How does a small protein grip a surface made mostly of loops, where exposed hydrophobic side chains lie among acidic and basic ones? Covering the nonpolar patches is favorable, but stripping water from the charges beside them has a cost. That is the problem at this site on a DUF1566 domain-containing protein from Flavobacteriaceae.

Target sequence: MKNIFKIILFLTSILTLSSCSKNDADNSQAIEIGDFYEGGIVFYLDDTGEHGLVCATKDLIQPMRWGYNDVLLNNTQQTIGSGLANTQAIAAAYPDIETAAKLCLNFEYNEYDDWYLPSLDELNLIYINKNKINPTAIANDGEAFQALDDDRSNYWSSSEGGEMNAWLIQFDTGVTKTYYKTYIQHMRAIRAF

Starting minibinder, 63 residues: DEVKRKLRDEIYDLAFEHQGPLPEEFYEILVKIFKTDSEKERKKYKNKLKEILEKIEKKKEKQ

Predicted complex (target, then binder):
């Protein structure tokens, strides 16, 4: 009887270890780039793998300008992590008009209302991962990024380029460039989790 | 949502050839056209957007 209990306990321990390593809280349940998580699609993870950035599954429906072409804000950054502060700065600079930034801050989607316009480097991470993002977006009631030629596939960033222009990425090629703040462009909002 | 997505694509195509500065009236109508559920009002606003772009193009030809 004592030896049978040891064998049963050893087999139970092995099964538990195997289950814990693969099925319960294993790395396959860890958040990965391209996952639908926290209302969007993961495109950035911090060193812990527990926090990061998601993009919305679809573009904002209303194409919009970045701002005016005669006001230098000079208070935006291009770096990963800058998008929220940039978006807030743009919205504050243009209180009386609709802007890409204001539309993102007012965006309520997938039970979240803390969406914002990505910085240039955040937007570039989205572009780099678009082949993982697009299938997840379509599977979750969204849309692929616009892939038409040239200026028909441009997406605004929240990064100012100068007095007259702001940074965008052309999503068919990944080219980063600036364009007049007053033009309408596509927007894909992001949020932090 | 499909109706508004098609409208977005139409507006983007319409504006594609006029990627210069747009007048404030264009943006005012752009806001209104996405707020309405009336197909009659959408057609009216689309025509106004076309008229604005045509006026800009005619001004360029005379210069």
């Amino acid at each position: 009887m004592k030896n049978i209990f040891k064998i049963i306990l050893f087999l139970t321990s092995i099964l538990t270890l195997s289950s814990c390593s693969k099925n319960d809280a294993d790395n396959s349940q860890a958040i990965e780039i391209g996952d639908f998580y926290e209302g969007g699609i993961v495109f950035y993870l911090d060193d812990t793998g527990e926090h990061g950035l998601v993009c919305a599954t679809k573009d904002l429906i209303q194409p919009m300008r970045w701002g005016y072409n005669d006001v230098l804000l000079n208070n935006t950054q291009q770096t990963i992590g800058s998008g929220l502060a940039n978006t807030q700065a743009i919205a504050a600079a243009y209180p009386d008009i609709e802007t890409a930034a204001k539309l993102c801050l007012n965006f309520e989607y997938n039970e979240y209302d803390d969406w914002y316009l990505p910085s240039l480097d955040e937007l570039n991470l989205i572009y780099i991962n678009k082949n993982k993002i697009n299938p997840t977006a379509i599977a979750n009631d969204g849309e692929a990024f616009q892939a038409l030629d040239d200026d028909r596939s441009n997406y605004w960033s929240s990064s100012e380029g100068g007095e007259m222009n702001a940074w965008l990425i052309q999503f068919d090629t990944g080219v980063t460039k600036t364009y007049y703040k007053t033009y309408i462009q596509h927007m894909r909002a992001i949020r932090a989790f | 949502d499909e109706v508004k997505r098609k409208l977005r694509d139409e507006i983007y195509d319409l504006a594609f050839e006029h990627q210069g500065p747009l007048p404030e009236e264009f943006y005012e109508i752009l806001v209104k056209i996405f707020k309405t559920d009336s197909e009659k009002e959408r057609k009216k606003y689309k025509n106004k957007l076309k008229e604005i772009l045509e006026k800009i193009e005619k001004k360029k030809e005379k210069q």

All structures and outcomes here are computed predictions about the interface, not measurements. Each mutant is compared with the baseline, the best design so far.

Binder Tyr12, on helix 1, lies against target Pro63, Arg152, Ile184, Gln185 and His186, and hydrogen-bonds to Gln185 and the Asp151 backbone. Should Tyr12Leu be avoided?

Prediction: No, it boosts modelled binding and becomes the baseline. Leucine keeps Pro63, Ile184 and His186 but gives up the hydrogen bonds, which suggests that nonpolar fit matters more here.

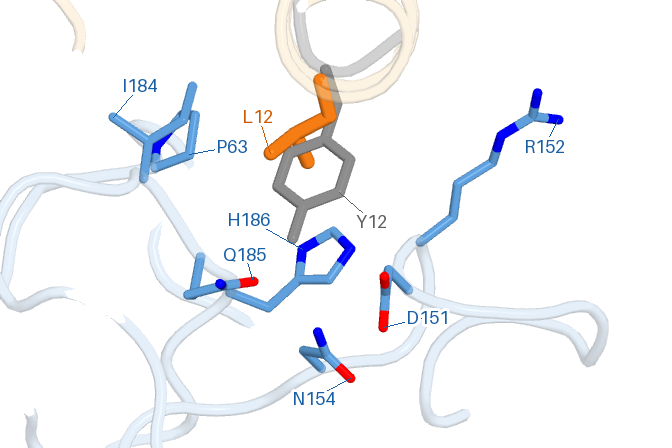
Tyr12Leu, old side chain gray and new orange, with target residues including Pro63, Ile184 and His186 in blue. Dashes in these pictures mark polar contacts in a single prediction; a bond that most other predictions lack is treated as absent in the text.

Binder Ile11, on helix 1, only grazes target Ile184. Is Ile11Gln predicted to be affinity-enhancing, affinity-reducing or neutral?

Prediction: Strongly affinity-reducing, with no reliable placement of the binder. So slight a contact hardly explains this; isoleucine may instead support the binder's own core.

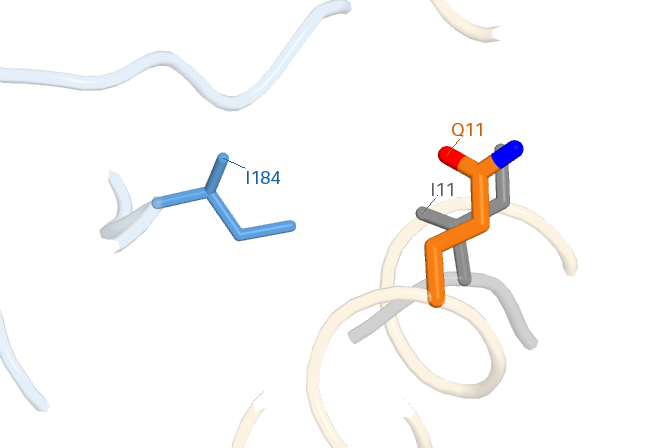
Ile11Gln beside target Ile184.

Binder Glu24, on helix 2, forms a salt bridge with target Arg65 and a hydrogen bond with Tyr68. Is modelled binding weaker or stronger with Glu24Arg?

Prediction: Weaker. Arginine finds no lasting partner, and the likely cost is the lost attraction to Arg65.

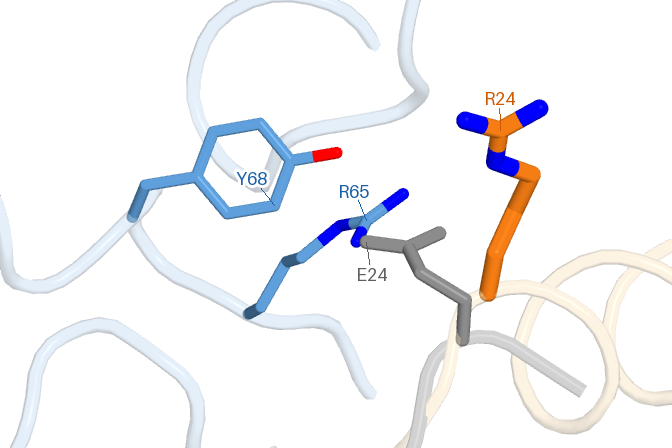
Glu24Arg with target Arg65 and Tyr68.

In the baseline, binder Arg5 on helix 1 touches target Ile61 and sits near the similarly charged Lys58. Binder Leu12 meets target Pro63, Ile184 and His186. Should Arg5Tyr with Leu12Met be avoided?

Prediction: No, computed binding improves, and both substitutions are kept. Tyr5 still touches Ile61, Met12 rests on Pro63 and His186, and binder Leu30 gains contact with target Gln62 and Ile184. Relief of charge repulsion may help, but neither substitution can be credited alone.

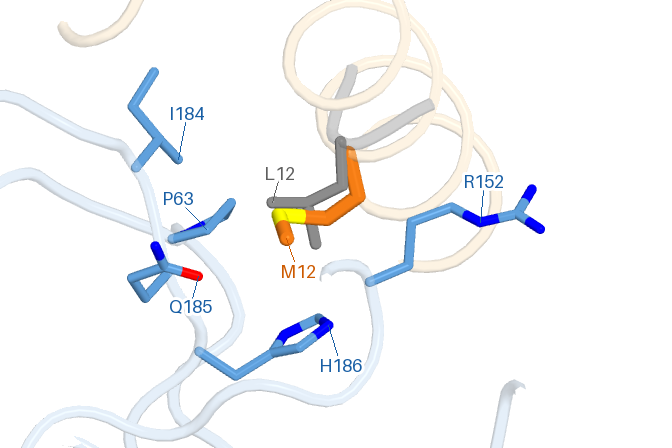
Leu12Met among target Pro63, Arg152, Ile184 and His186.

Binder Met12 touches target Pro63 and His186, binder Phe16 on helix 1 covers target Asp150, Asp151 and Arg152, and binder Val31 on helix 2 meets target Glu98. How should the mutant combining Met12Tyr, Phe16Lys and Val31Thr be classified?

Prediction: Sharply affinity-reducing. Tyr12 recovers its hydrogen bonds but misses Pro63, Lys16 puts positive charge near Arg152, and Thr31 only brushes the target. Binder Leu22 and Phe26 also leave target Ile184. Any of these changes could contribute.

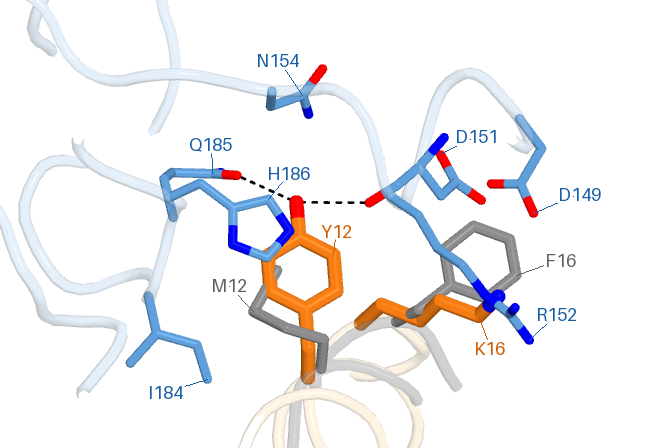
Met12Tyr and Phe16Lys near target Asp151, Arg152, Gln185 and His186.

Binder Phe16 lies across target Asp150, Asp151 and Arg152. Is binding expected to be weaker or stronger with Phe16Tyr?

Prediction: Neither, so phenylalanine stays. Tyrosine covers the same residues, and its hydroxyl apparently adds little.

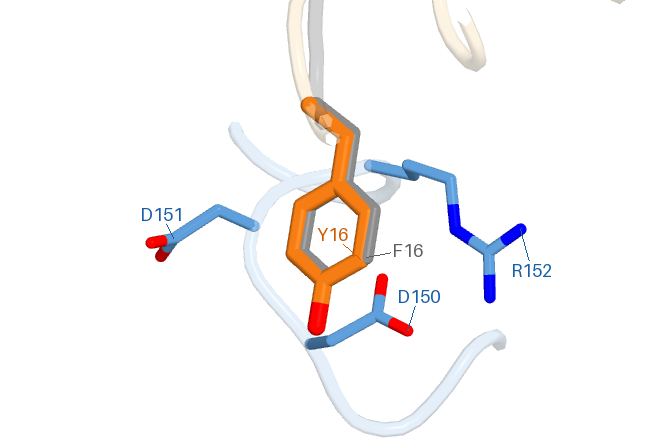
Phe16Tyr against target Asp150, Asp151 and Arg152.

Should Phe16Lys alone, replacing the binder's ring on that same charged target loop, be avoided?

Prediction: Yes, modelled binding drops. Lysine forms a salt bridge with target Asp150 but also approaches Arg152. Repulsion and the loss of a broad nonpolar side chain probably outweigh the new pairing.

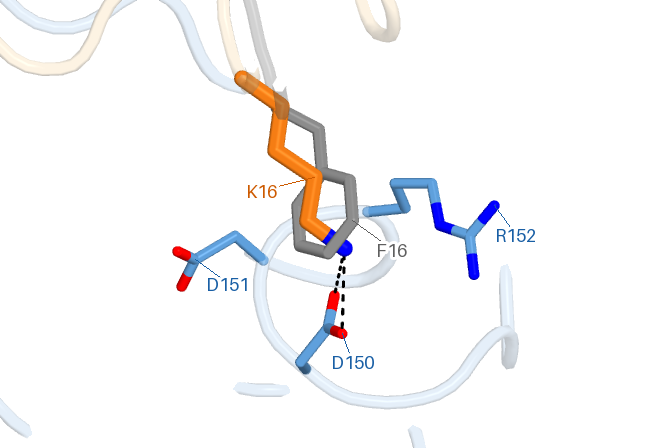
Phe16Lys with target Asp150, Asp151 and Arg152.

Binder Leu30, on helix 2, touches target Met64 and Ile184, and its backbone hydrogen-bonds to Gln62. Binder Phe16 still covers the charged loop. Does Phe16Glu with Leu30Trp enhance predicted affinity, reduce it or leave it unchanged?

Prediction: It reduces it greatly. Glu16 pairs with target Arg152 and Trp30 adds a hydrogen bond to the target Pro63 backbone, but binder Arg8 loses target Asp59 and His186. The bulky indole may shift the binder, or glutamate may suit the nearby aspartates poorly; the two effects are not separated.

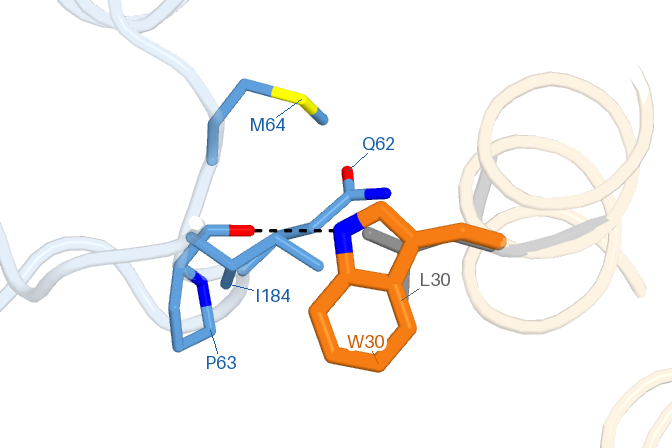
Leu30Trp with target Gln62, Pro63, Met64 and Ile184.

Binder Phe34, on helix 2, spans target Ile61, Gln62 and Pro63. Weaker or stronger in the model: the binder with Phe34Lys?

Prediction: Much weaker. Lysine retains only Gln62, suggesting that the nonpolar Ile61 and Pro63 need a hydrophobic cover.

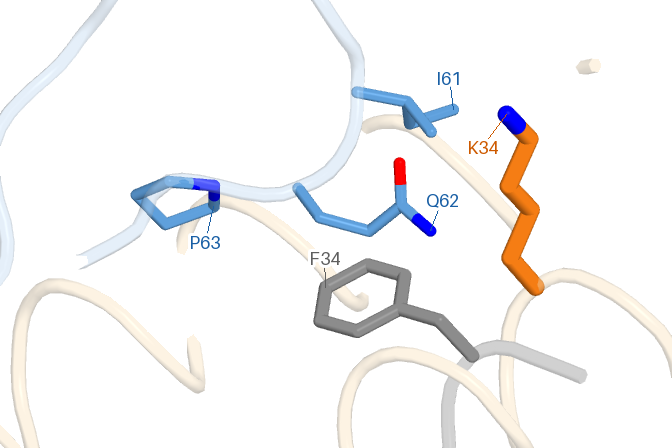
Phe34Lys beside target Ile61, Gln62 and Pro63.

Binder Leu22, in the loop between the helices, leans on target Ile184. Should Leu22Ser be avoided?

Prediction: Yes, computed binding falls. Serine makes no persistent contact, probably being too short and polar to cover the isoleucine.

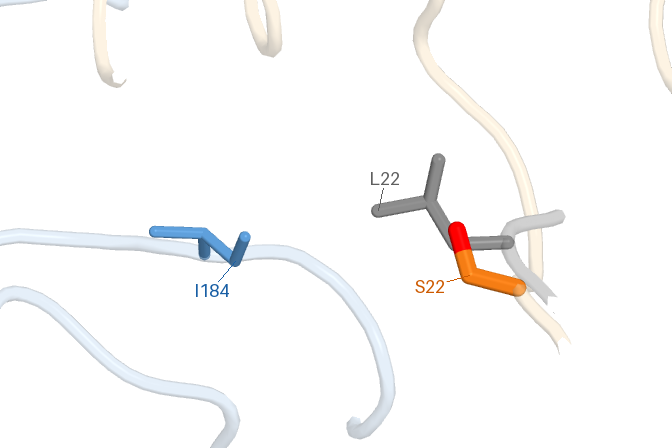
Leu22Ser near target Ile184.

Binder Met12 touches target Pro63 and His186, its neighbor Asp13 pairs with target Arg152, and binder Phe34 covers target Ile61 through Pro63. In which class does the mutant with Met12Gly, Asp13Glu and Phe34Leu fall?

Prediction: Strongly affinity-reducing. Glu13 preserves the salt bridge, but Gly12 loses hold of the target, Leu34 misses Pro63, and binder Arg8 parts from target Asp59 and His186. Lost packing and glycine's tendency to loosen helices are plausible causes, though neither is isolated.

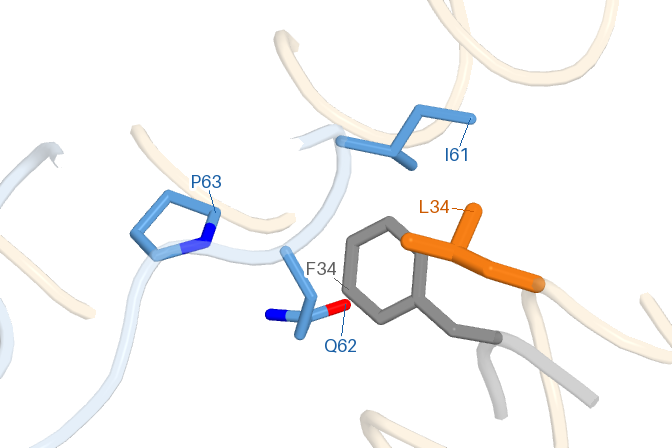
Phe34Leu with target Ile61, Gln62 and Pro63.

Binder Arg8, on helix 1, forms salt bridges with target Asp59 and Glu143 while lying against Ile61, Pro63 and His186. Does Arg8Ser make modelled binding weaker or stronger?

Prediction: Far weaker, and no dependable bound arrangement emerges. Serine presumably lacks both the charge and the reach for this acidic spot.

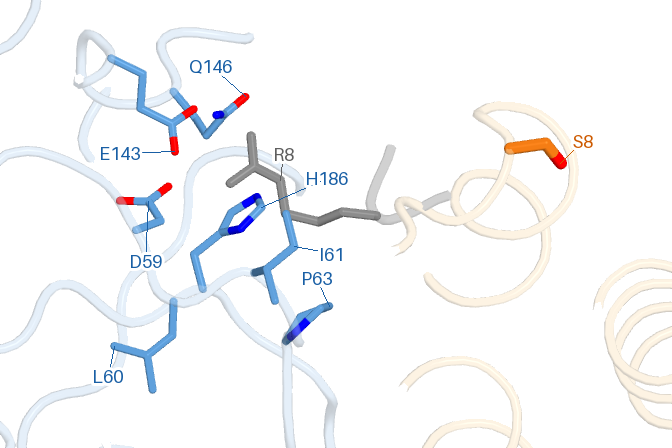
Arg8Ser, laid onto the baseline's pose, with target residues including Asp59, Pro63, Glu143 and His186.

Binder Glu24 pairs with target Arg65, and binder Phe26, also on helix 2, touches target Ile184. Should Glu24Met with Phe26Met be avoided?

Prediction: Yes, binding is expected to drop. Met24 reaches target Tyr68 and Ile97, Met26 only skims Ile184, and binder Leu30 loses target Met64. The new packing seems not to repay the lost salt bridge and other contacts, though either substitution could be responsible.

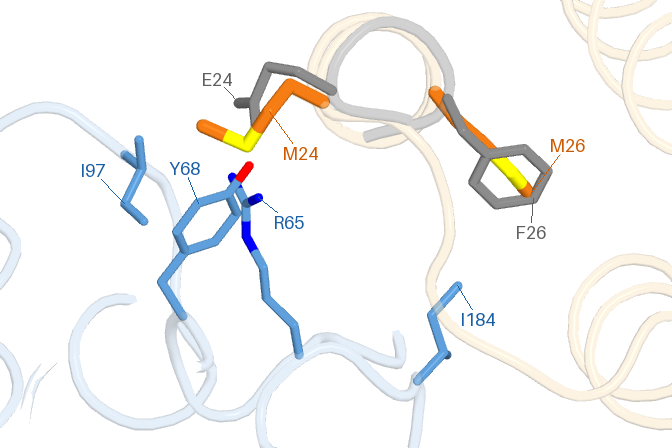
Glu24Met and Phe26Met with target Arg65, Tyr68, Ile97 and Ile184.

Arg8Asn puts a neutral amide where the binder's arginine bridges target Asp59 and Glu143. Is its predicted effect on affinity enhancing, reducing or neutral?

Prediction: Severely reducing, and the binder cannot be placed with confidence. Together with the serine result, this suggests that a short polar group cannot replace a long cationic one.

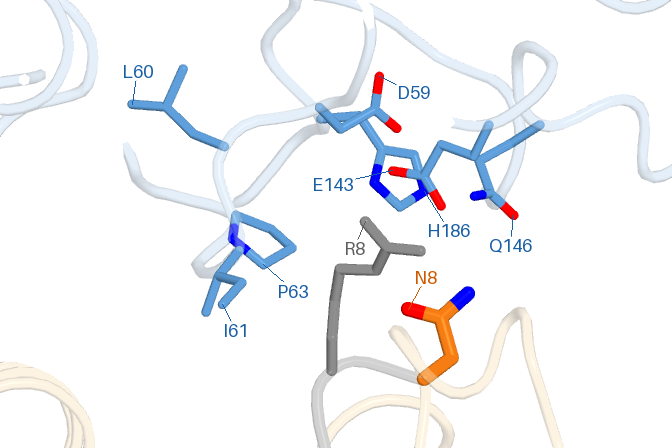
Arg8Asn with target residues including Asp59, Ile61, Glu143 and His186.

Binder Ala15, on helix 1, has no consistent target contact in the baseline. Is computed binding weaker or stronger with Ala15Met?

Prediction: Stronger, and this mutant becomes the baseline. Methionine reaches target Ile184, while binder Leu22 gives up that contact. The longer side chain probably covers this hydrophobic spot more effectively.

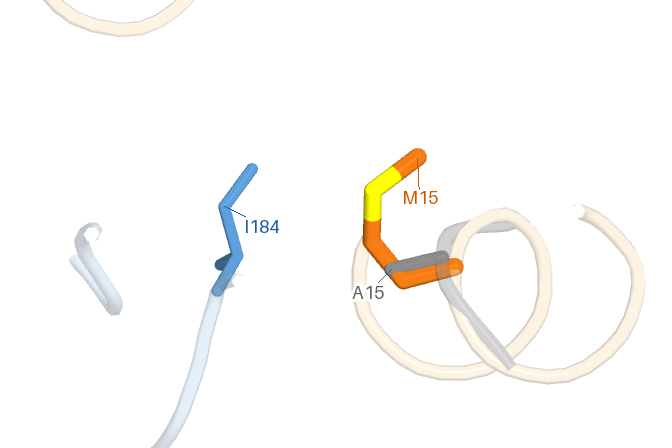
Ala15Met beside target Ile184.

With Met15 in place, binder Phe16 touches target Asp150 and Arg152. Should Phe16Tyr be avoided in this setting?

Prediction: Not necessarily; it is neutral again, and the baseline stands. Tyrosine adds contact with target Asp151 to no evident benefit.

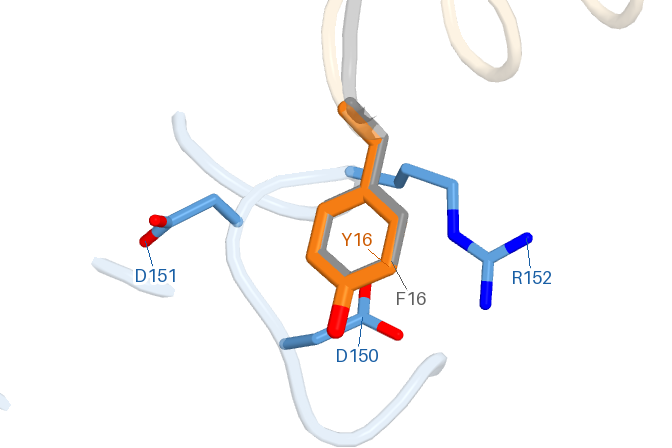
Phe16Tyr alongside target Asp150, Asp151 and Arg152.

Binder Phe16 meets target Asp150 and Arg152, binder Leu30 contacts target Gln62, Met64 and Ile184, and binder Val31 touches target Glu98. How should the mutant combining Phe16Leu, Leu30Tyr and Val31Lys be classified?

Prediction: Affinity-enhancing, and all three substitutions are kept. Leu16 retains its partners, while Lys31 has no stable one. Tyr30 adds packing against target Gln62 and Pro63 and a hydrogen bond to the Pro63 backbone, and binder Met15 gains target Tyr183. Tryptophan at position 30 makes the same contacts as tyrosine, but here binder Arg8 keeps its bridge to target Asp59. That may matter, although no substitution is tested alone.

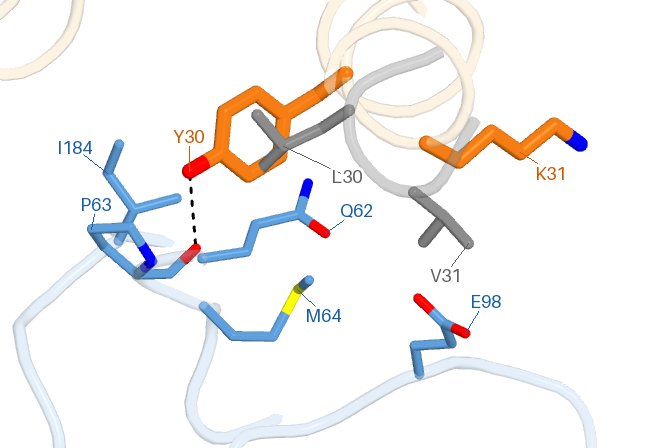
Leu30Tyr and Val31Lys with target Gln62, Pro63, Met64, Glu98 and Ile184.

This mutant is the best design overall, with a confidently modelled interface and much better predicted binding than the start. It carries Arg5Tyr, Tyr12Met, Ala15Met, Phe16Leu, Leu30Tyr and Val31Lys.

Final sequence: DEVKYKLRDEIMDLMLEHQGPLPEEFYEIYKKIFKTDSEKERKKYKNKLKEILEKIEKKKEKQ

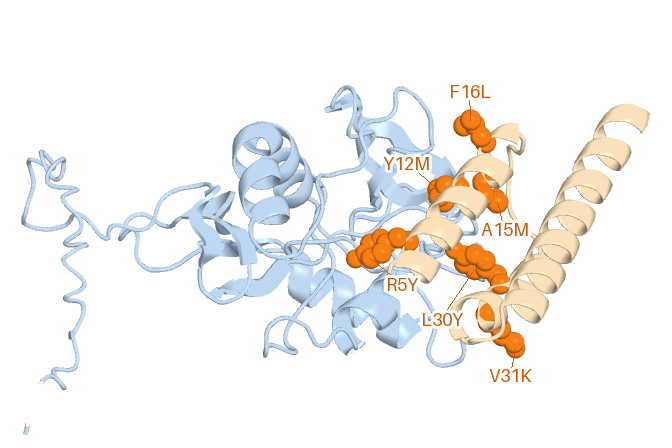
The final complex, target pale blue and binder pale orange, with side chains that differ from the start as orange spheres.

What, then, does this target want? The predictions favor a hydrophobic center flanked by matched charges. On the binder, methionines at 12 and 15 and aromatic rings at 30 and 34 cover target Ile61, Pro63, Met64, Ile184 and His186. Binder Arg8 pairs with target Asp59 and Glu143, and binder Glu24 with target Arg65. An acid at binder position 13 pairs with target Arg152, though its worth is not tested alone. Binder position 16 does best with a sizable uncharged side chain, and Ile11 is best left in place. Support for Tyr5, Met12, Leu16, Tyr30 and Lys31 in the binder comes only from combined substitutions.

The predictions disfavor short neutral replacements for binder Arg8, charge reversal at 24, lysine at 16 or 34, and polar residues in place of the hydrophobic ones at 11 and 22. They also suggest that an extra hydrogen bond or salt bridge is seldom worth having here if it costs nonpolar packing or brings like charges together.